The starting design was an 81-residue minibinder, with a helix and three β-strands, that had no well-defined position on its target, an isoflavone-7-O-methyltransferase 9-like protein from Mesangiospermae. Every structure and outcome described here was computed, and none was measured.

Target sequence, possibly a single domain of the protein: MALETATSPATPSAQVVGNAFVEQYYHILCDSPELAYRFYHDSSVLSRPDSNGVMTSVTTMQGINEKILSLDYKNYKAEINTADAQKSYKEGVTVLVTGCLSGKDNLKRKFAQSFFLAPQDNGYFILNDVFRYVEGGESLENQKVNGVYDAL

Starting binder sequence: SDGDDANDRITFMYLNIKVESDDEEERRREAERKIIRFAARDYGVYEENVEILDMQENAYDPENKLAMYILSVKVKNRRRR

Computed backbone of the complex, before any changes:
Amino acid sequence: MALETATSPATPSAQVVGNAFVEQYYHILCDSPELAYRFYHDSSVLSRPDSNGVMTSVTTMQGINEKILSLDYKNYKAEINTADAQKSYKEGVTVLVTGCLSGKDNLKRKFAQSFFLAPQDNGYFILNDVFRYVEGGESLENQKVNGVYDAL
Amino acid sequence: SDGDDANDRITFMYLNIKVESDDEEERRREAERKIIRFAARDYGVYEENVEILDMQENAYDPENKLAMYILSVKVKNRRRR
């Protein structure tokens, strides 16, 4: 007879966890941004630059939800370039992501995002999330205008 | 909307599931049913309130009939206590 799923088997490698997390997180972020905050806990901290380029941090699931919703991710597509992960303190997993966010006007902005995934039962939650646009001006192909609208 | 309220959580998790079929699609369907049952029992909700948002097979051990899945599960608390 089949065994129950509650058995706690060998833990997947950090890179396997990181790859799966990145695929699932950005899919949900861009498809259903109203759900993304549910990956976090009240103790989590999310940081990213505001409209003036100043790094701003928010906490609590409610604060994180409000911040994510204000960024209008539903109108963006994320293209992931790299995802690197390492096992870290207390069985957590650190994940470094590089990729591009593109809006409806095809303006692409490169970003880097660092996550710390803290263990919980048979899985993880996001304890830390640091996002930054990467300067460099490498979006070359369909670039139409050098000026940008952050609301996009 | 009320159907997707603040009680709903997404759990990013991994589970090893006992599976009988060597066919990947068949064992995935078997695993999905077992995962929904497990999540519903673990969270104290009806199975219809469990939604698998994304799911990946990470490994399959045919000798022990175990497949590992890494997935995101949403649990909807529809008002039952």

Each trial made one or two mutations in the baseline, the best binder up to that point, and was judged against it.

## Trial 1: L71A

L71A, in the binder's third strand, was predicted to weaken binding. It cut a large hydrophobic side chain back to a methyl group, but neither version could be placed reliably on the target, so no contact explained the loss. The starting design remained the baseline.

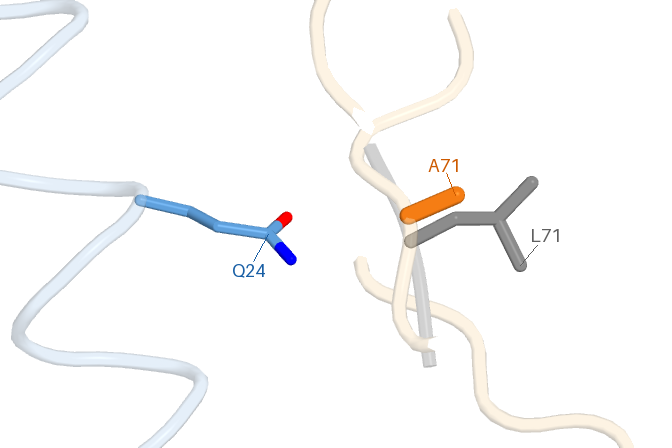
L71A beside target Q24, with the old side chain in gray, the new one in orange and the target residue in blue. Only one of the repeated predictions is pictured each time, with dashes for its possible hydrogen bonds; the text follows the consensus of the predictions, so the two can differ.

## Trial 2: N58A/M68F

N58A/M68F gave a poorer predicted binder and was dropped. It removed an amide from the second strand and added an aromatic ring to the third. The binding mode stayed uncertain, and the effects of the two mutations could not be separated.

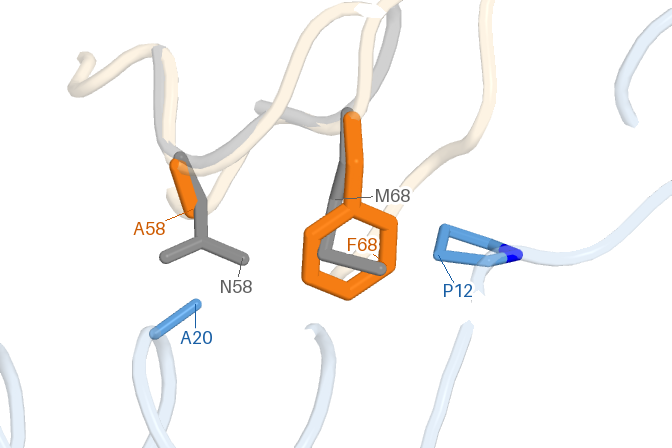
N58A/M68F with target P12 and A20, the old binder laid onto the new pose.

## Trial 3: Y14F/S72I

Y14F/S72I was predicted to impair binding and was not kept. Both mutations removed a hydroxyl group, one from the first strand and one from the third. Without a settled complex, there was no telling whether either had cost a hydrogen bond.

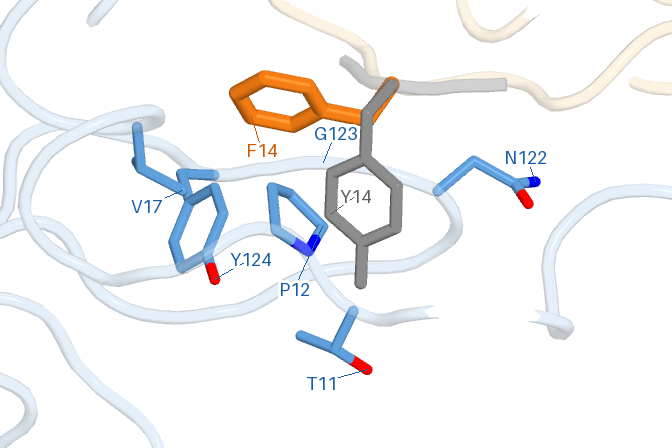
Y14F among target T11, P12, V17, N122, G123 and Y124.

## Trial 4: N16M

N16M, in the first strand, was predicted to be deleterious. A flexible hydrophobic side chain replaced a short polar one, but the binder's placement was still too uncertain to suggest a cause. The baseline did not change.

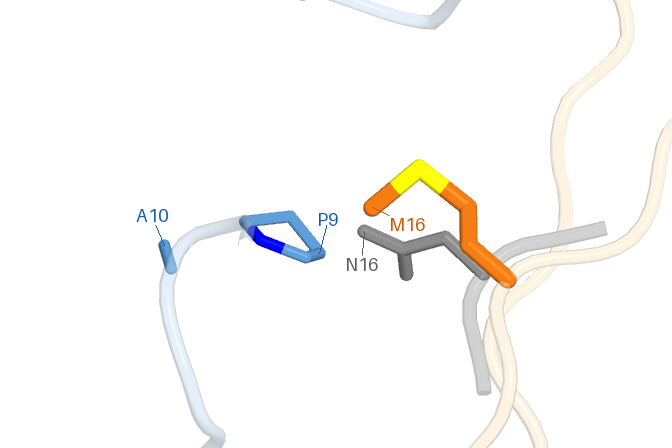
N16M near target P9 and A10.

## Trial 5: N58V

N58V, in the second strand, was predicted to strengthen binding and became the baseline. The binder now took up a defined position, with V58 against V16 on a target helix. Valine is β-branched and suits a strand, so it may have both steadied the binder and supplied a hydrophobic partner. The alanine tried earlier, alongside M68F, would have offered less of either.

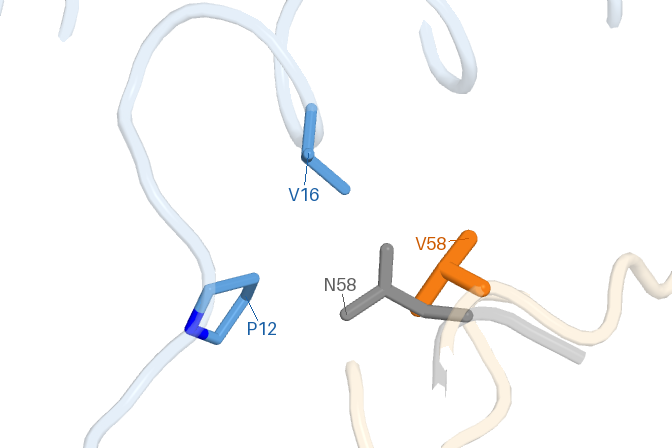
N58V with target P12 and V16.

## Trial 6: Q56E/Y60F

The second-strand variant Q56E/Y60F was predicted to bind worse and was discarded. Binder Q56 had rested against target A20 and E23, hydrogen bonding to E23 and to the A20 backbone. Glutamate lacked the amide donor and put a negative charge close to E23. Position 60 made no lasting target contact with either ring, so repulsion was the likelier cause, though it was not tested alone.

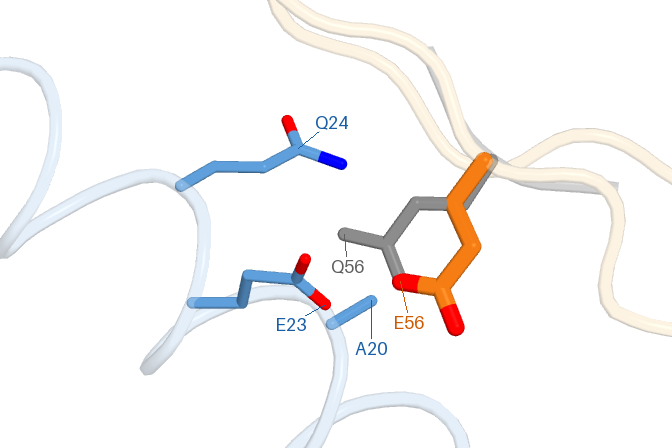
Q56E with target A20, E23 and Q24.

## Trial 7: D42K

D42K, in the binder's helix, was predicted to improve binding and was carried forward. The aspartate had no consistent partner on the target, whereas lysine reached D121 in a target loop and formed a salt bridge. This pairing of opposite charges apparently outweighed the loss of the hydrogen bond from binder Q56 to the target A20 backbone.

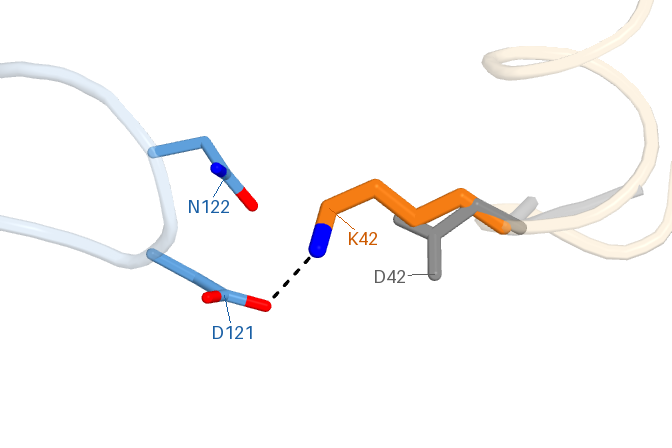
D42K near target D121 and N122.

## Trial 8: F12G/S72K

F12G/S72K was predicted to weaken binding severely and was rejected. In the first strand, binder F12 had nestled among target A20, F21, Q24, F39 and Y124, sharing a backbone hydrogen bond with Y124. Binder S72 had hydrogen bonded to target Q24 and touched F39. The variant no longer docked in a definite way. Removing the ring, crowding a long charged side chain into serine's place, or both could have been responsible.

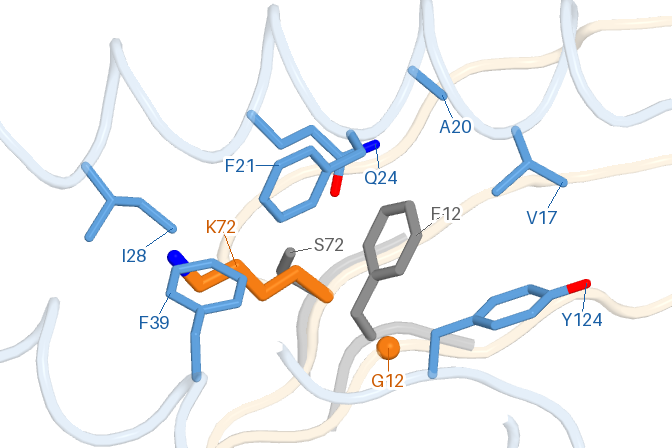
F12G/S72K laid onto the earlier design's pose, with target V17, A20, F21, Q24, I28, F39 and Y124.

## Trial 9: Q56M

Q56M made a poorer predicted binder, so glutamine stayed. Methionine lay against target A20, E23 and Q24 but could not donate glutamine's hydrogen bond to E23, and binder D54 lost its contact with target H27. Nonpolar packing seemed an inadequate substitute for hydrogen bonding on this polar stretch of helix.

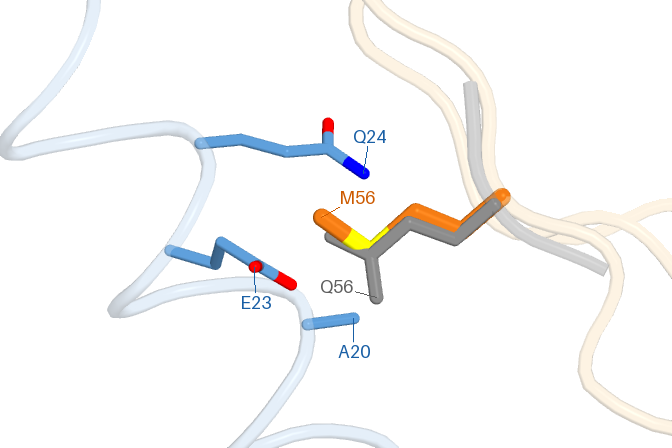
Q56M beside target A20, E23 and Q24.

## Trial 10: L71A/K74L

L71A/K74L, in the third strand, was predicted to be beneficial, and both mutations joined the baseline. Position 71 only grazed target Q24 before and after. K74 had brushed target L35, and L74 lightly touched both L35 and R38. Elsewhere, binder L53 gained packing against target L35 and binder Q56 a hydrogen bond to target Q24, while binder F12 and D54 lost contact with target Q24 and H27, respectively.

Leucine plausibly suited a hydrophobic patch beside an arginine better than lysine did. L71A alone had been unfavorable, which pointed toward K74L, but that test used a different baseline.

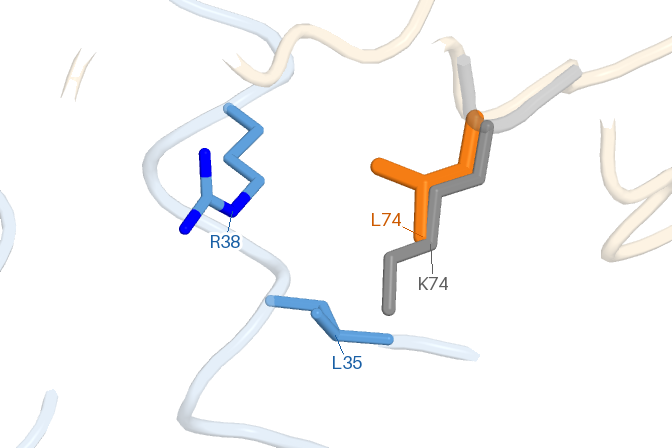
K74L near target L35 and R38.

## Trial 11: D8E

D8E, in a binder loop, was predicted to be neutral and was not adopted. The longer acid kept the backbone hydrogen bond to target R38 but stopped packing against it, while binder R9 picked up a contact with target H41. These changes may have offset each other.

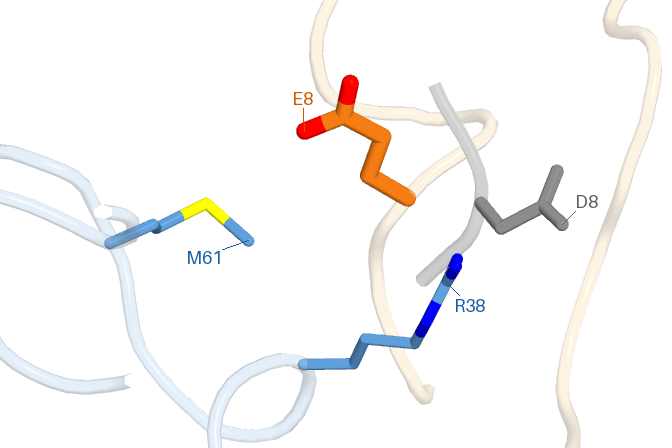
D8E with target R38 and M61.

## Trial 12: F12Y/M68N

F12Y/M68N was predicted to bind far worse and was set aside. Y12 kept most of phenylalanine's contacts and hydrogen bonded to the backbones of target V17 and F21, but lost target F39. N68 gave up methionine's packing against target P9 and P12, and binder Q56 lost its bond to target Q24.

A new salt bridge from binder D8 to target R38 and a hydrogen bond from binder K42 to target N122 did not compensate. Both mutations put polar groups into largely nonpolar surroundings, and either could have been costly.

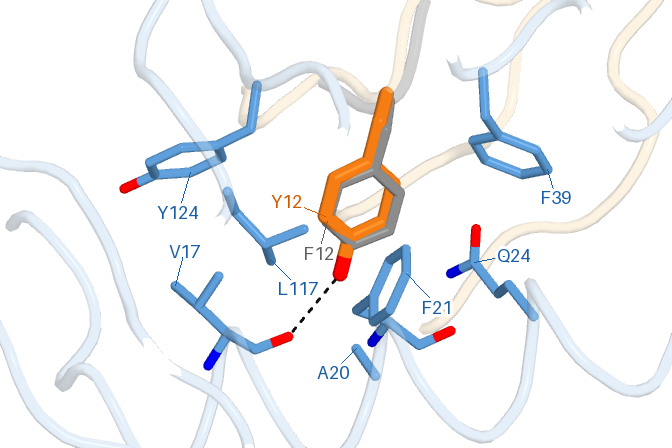
F12Y among target V17, A20, F21, Q24, F39, L117 and Y124.

## Trial 13: Q56T/M68L

Q56T/M68L left predicted binding about the same, and the baseline stood. T56 packed less than glutamine but preserved the hydrogen bonds to target E23 and Q24. L68 lost target P9 and only skimmed P12, and binder I10 parted from target L35. Keeping position 56 polar and position 68 hydrophobic may have made the looser fit tolerable.

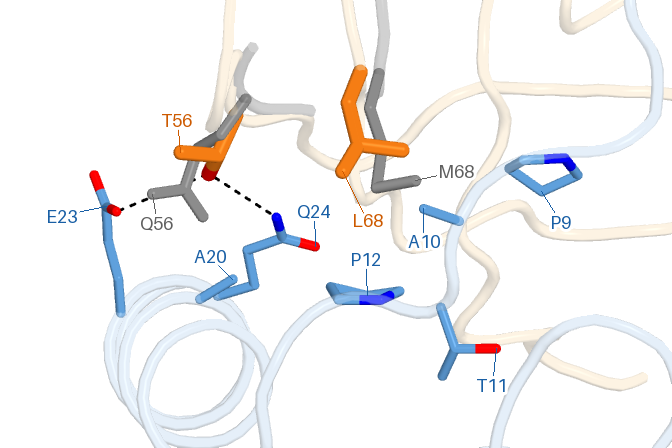
Q56T/M68L with target P9, A10, T11, P12, A20, E23 and Q24.

## Trial 14: M68S

M68S was predicted to impair binding, so methionine was retained. It had lain against target P9 and P12, whereas serine found no stable partner. Binder Y14 also lost its packing against target N122, G123 and Y124. Proline rings offer a nonpolar surface, which serine was probably too short and polar to cover.

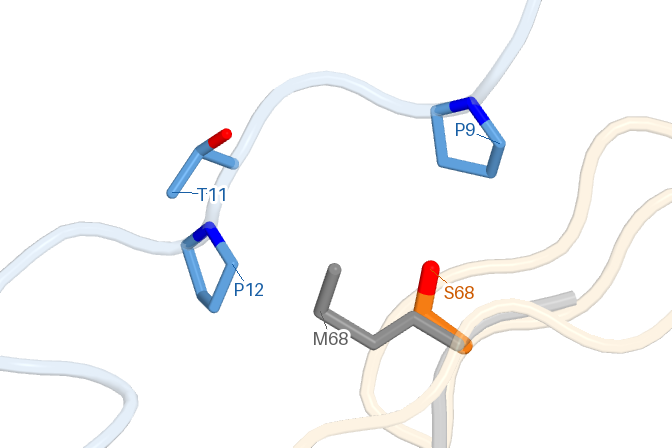
M68S near target P9, T11 and P12.

## Trial 15: I70W

I70W, in the third strand, was predicted to be strongly deleterious and was rejected. Isoleucine had fitted against target P12, V16 and A20. Tryptophan exchanged V16 for target V17 and Y124, keeping the backbone hydrogen bond to target Q24.

Some contacts appeared elsewhere, including a backbone bond between binder N16 and target T7. However, binder K42 lost its salt bridge, V58 left target V16 and Y14 left target T11. The bulky indole seemed to have shifted the interface at the expense of earlier gains.

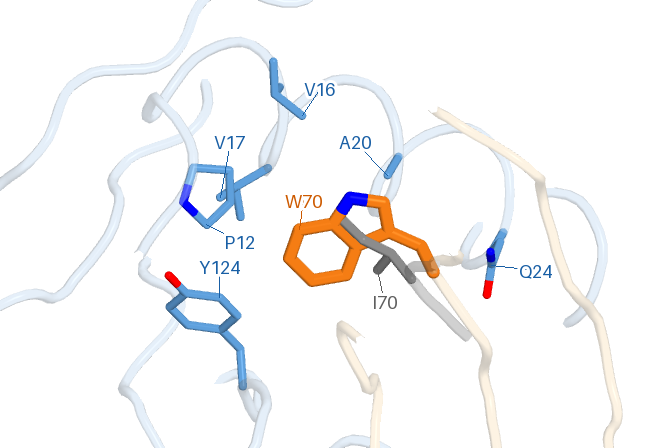
I70W among target P12, V16, V17, A20, Q24 and Y124.

## Trial 16: L15Y/F38Y

L15Y/F38Y produced a better predicted binder and became the baseline. Binder L15, in the first strand, and F38, in the helix, had each just reached target N122, and neither tyrosine contacted the target consistently. Binder F12 regained target Q24, and binder M13 settled against target N122 and G123. Meanwhile, binder I10 lost a backbone hydrogen bond with target R38, and binder Y14 drew away from target G123 and Y124. The contacts did not clearly explain the gain, which may have been an indirect effect of either mutation or both.

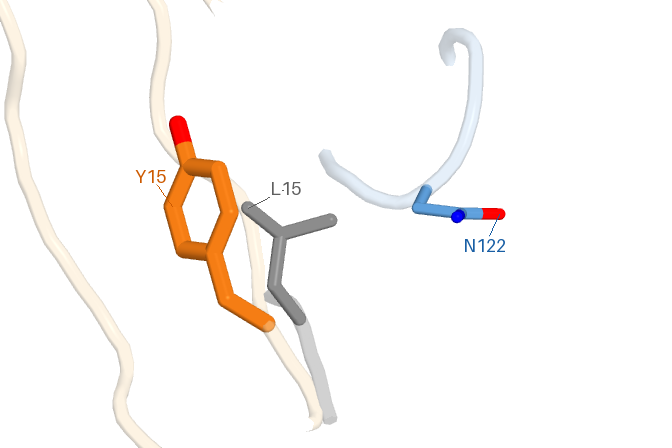
L15Y near target N122.

## Trial 17: M55E

M55E, in the second strand, was predicted to have little effect on binding and was not kept. Both side chains made only glancing contact with target Q24, which may be why the added charge was tolerated. Binder M68 and L74 lost their packing against target A10 and L35, respectively, without evident cost.

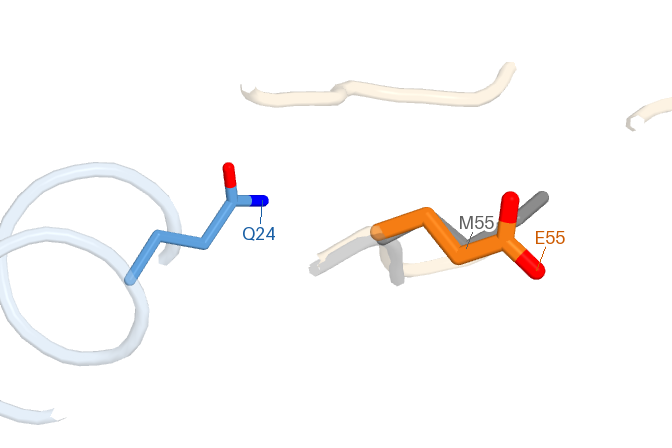
M55E beside target Q24.

## What the target wants from a binder

The best design came from trial 16 and carried L15Y/F38Y/D42K/N58V/L71A/K74L. It was predicted to bind far better than the start, with a confidently modelled interface.

Final binder sequence: SDGDDANDRITFMYYNIKVESDDEEERRREAERKIIRYAARKYGVYEENVEILDMQEVAYDPENKLAMYIASVLVKNRRRR

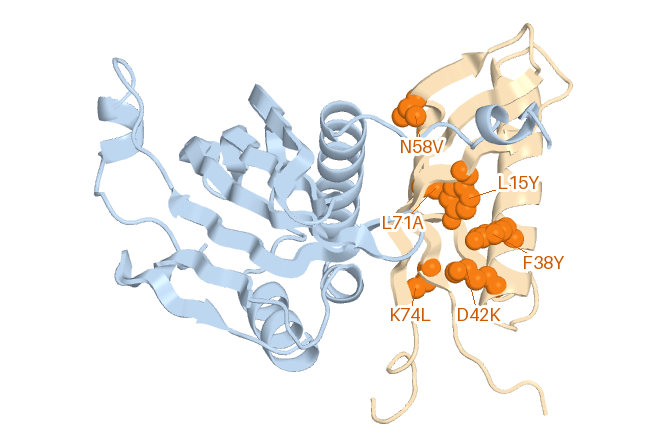
The whole final complex, with the target in pale blue, the binder in pale orange and the side chains that differ from the start as orange spheres.

The predictions favored a binder that laid its strands across the target's helices around a hydrophobic center. Binder F12 sat among target A20, F21, F39 and Y124, while the medium-sized I70 and V58 covered target V16. On the flanks, binder position 68 suited a nonpolar side chain such as methionine beside target P12, and binder I10, L53 and L74 gathered around target L35.

Polar contacts completed the modelled interface. The backbones of binder F12 and Y14 paired with those of target Y124 and N122, and the small S72 hydrogen bonded to target Q24. The predictions preferred an uncharged hydrogen-bonding side chain at binder position 56, facing target E23 and Q24, and a positive charge at position 42, opposite target D121.

They disfavored a bulky ring at binder position 70, a small polar residue at 68 and methionine at 56. An acid at 56, glycine or tyrosine at 12, and isoleucine or lysine at 72 also looked best avoided, although each was tested only alongside another mutation.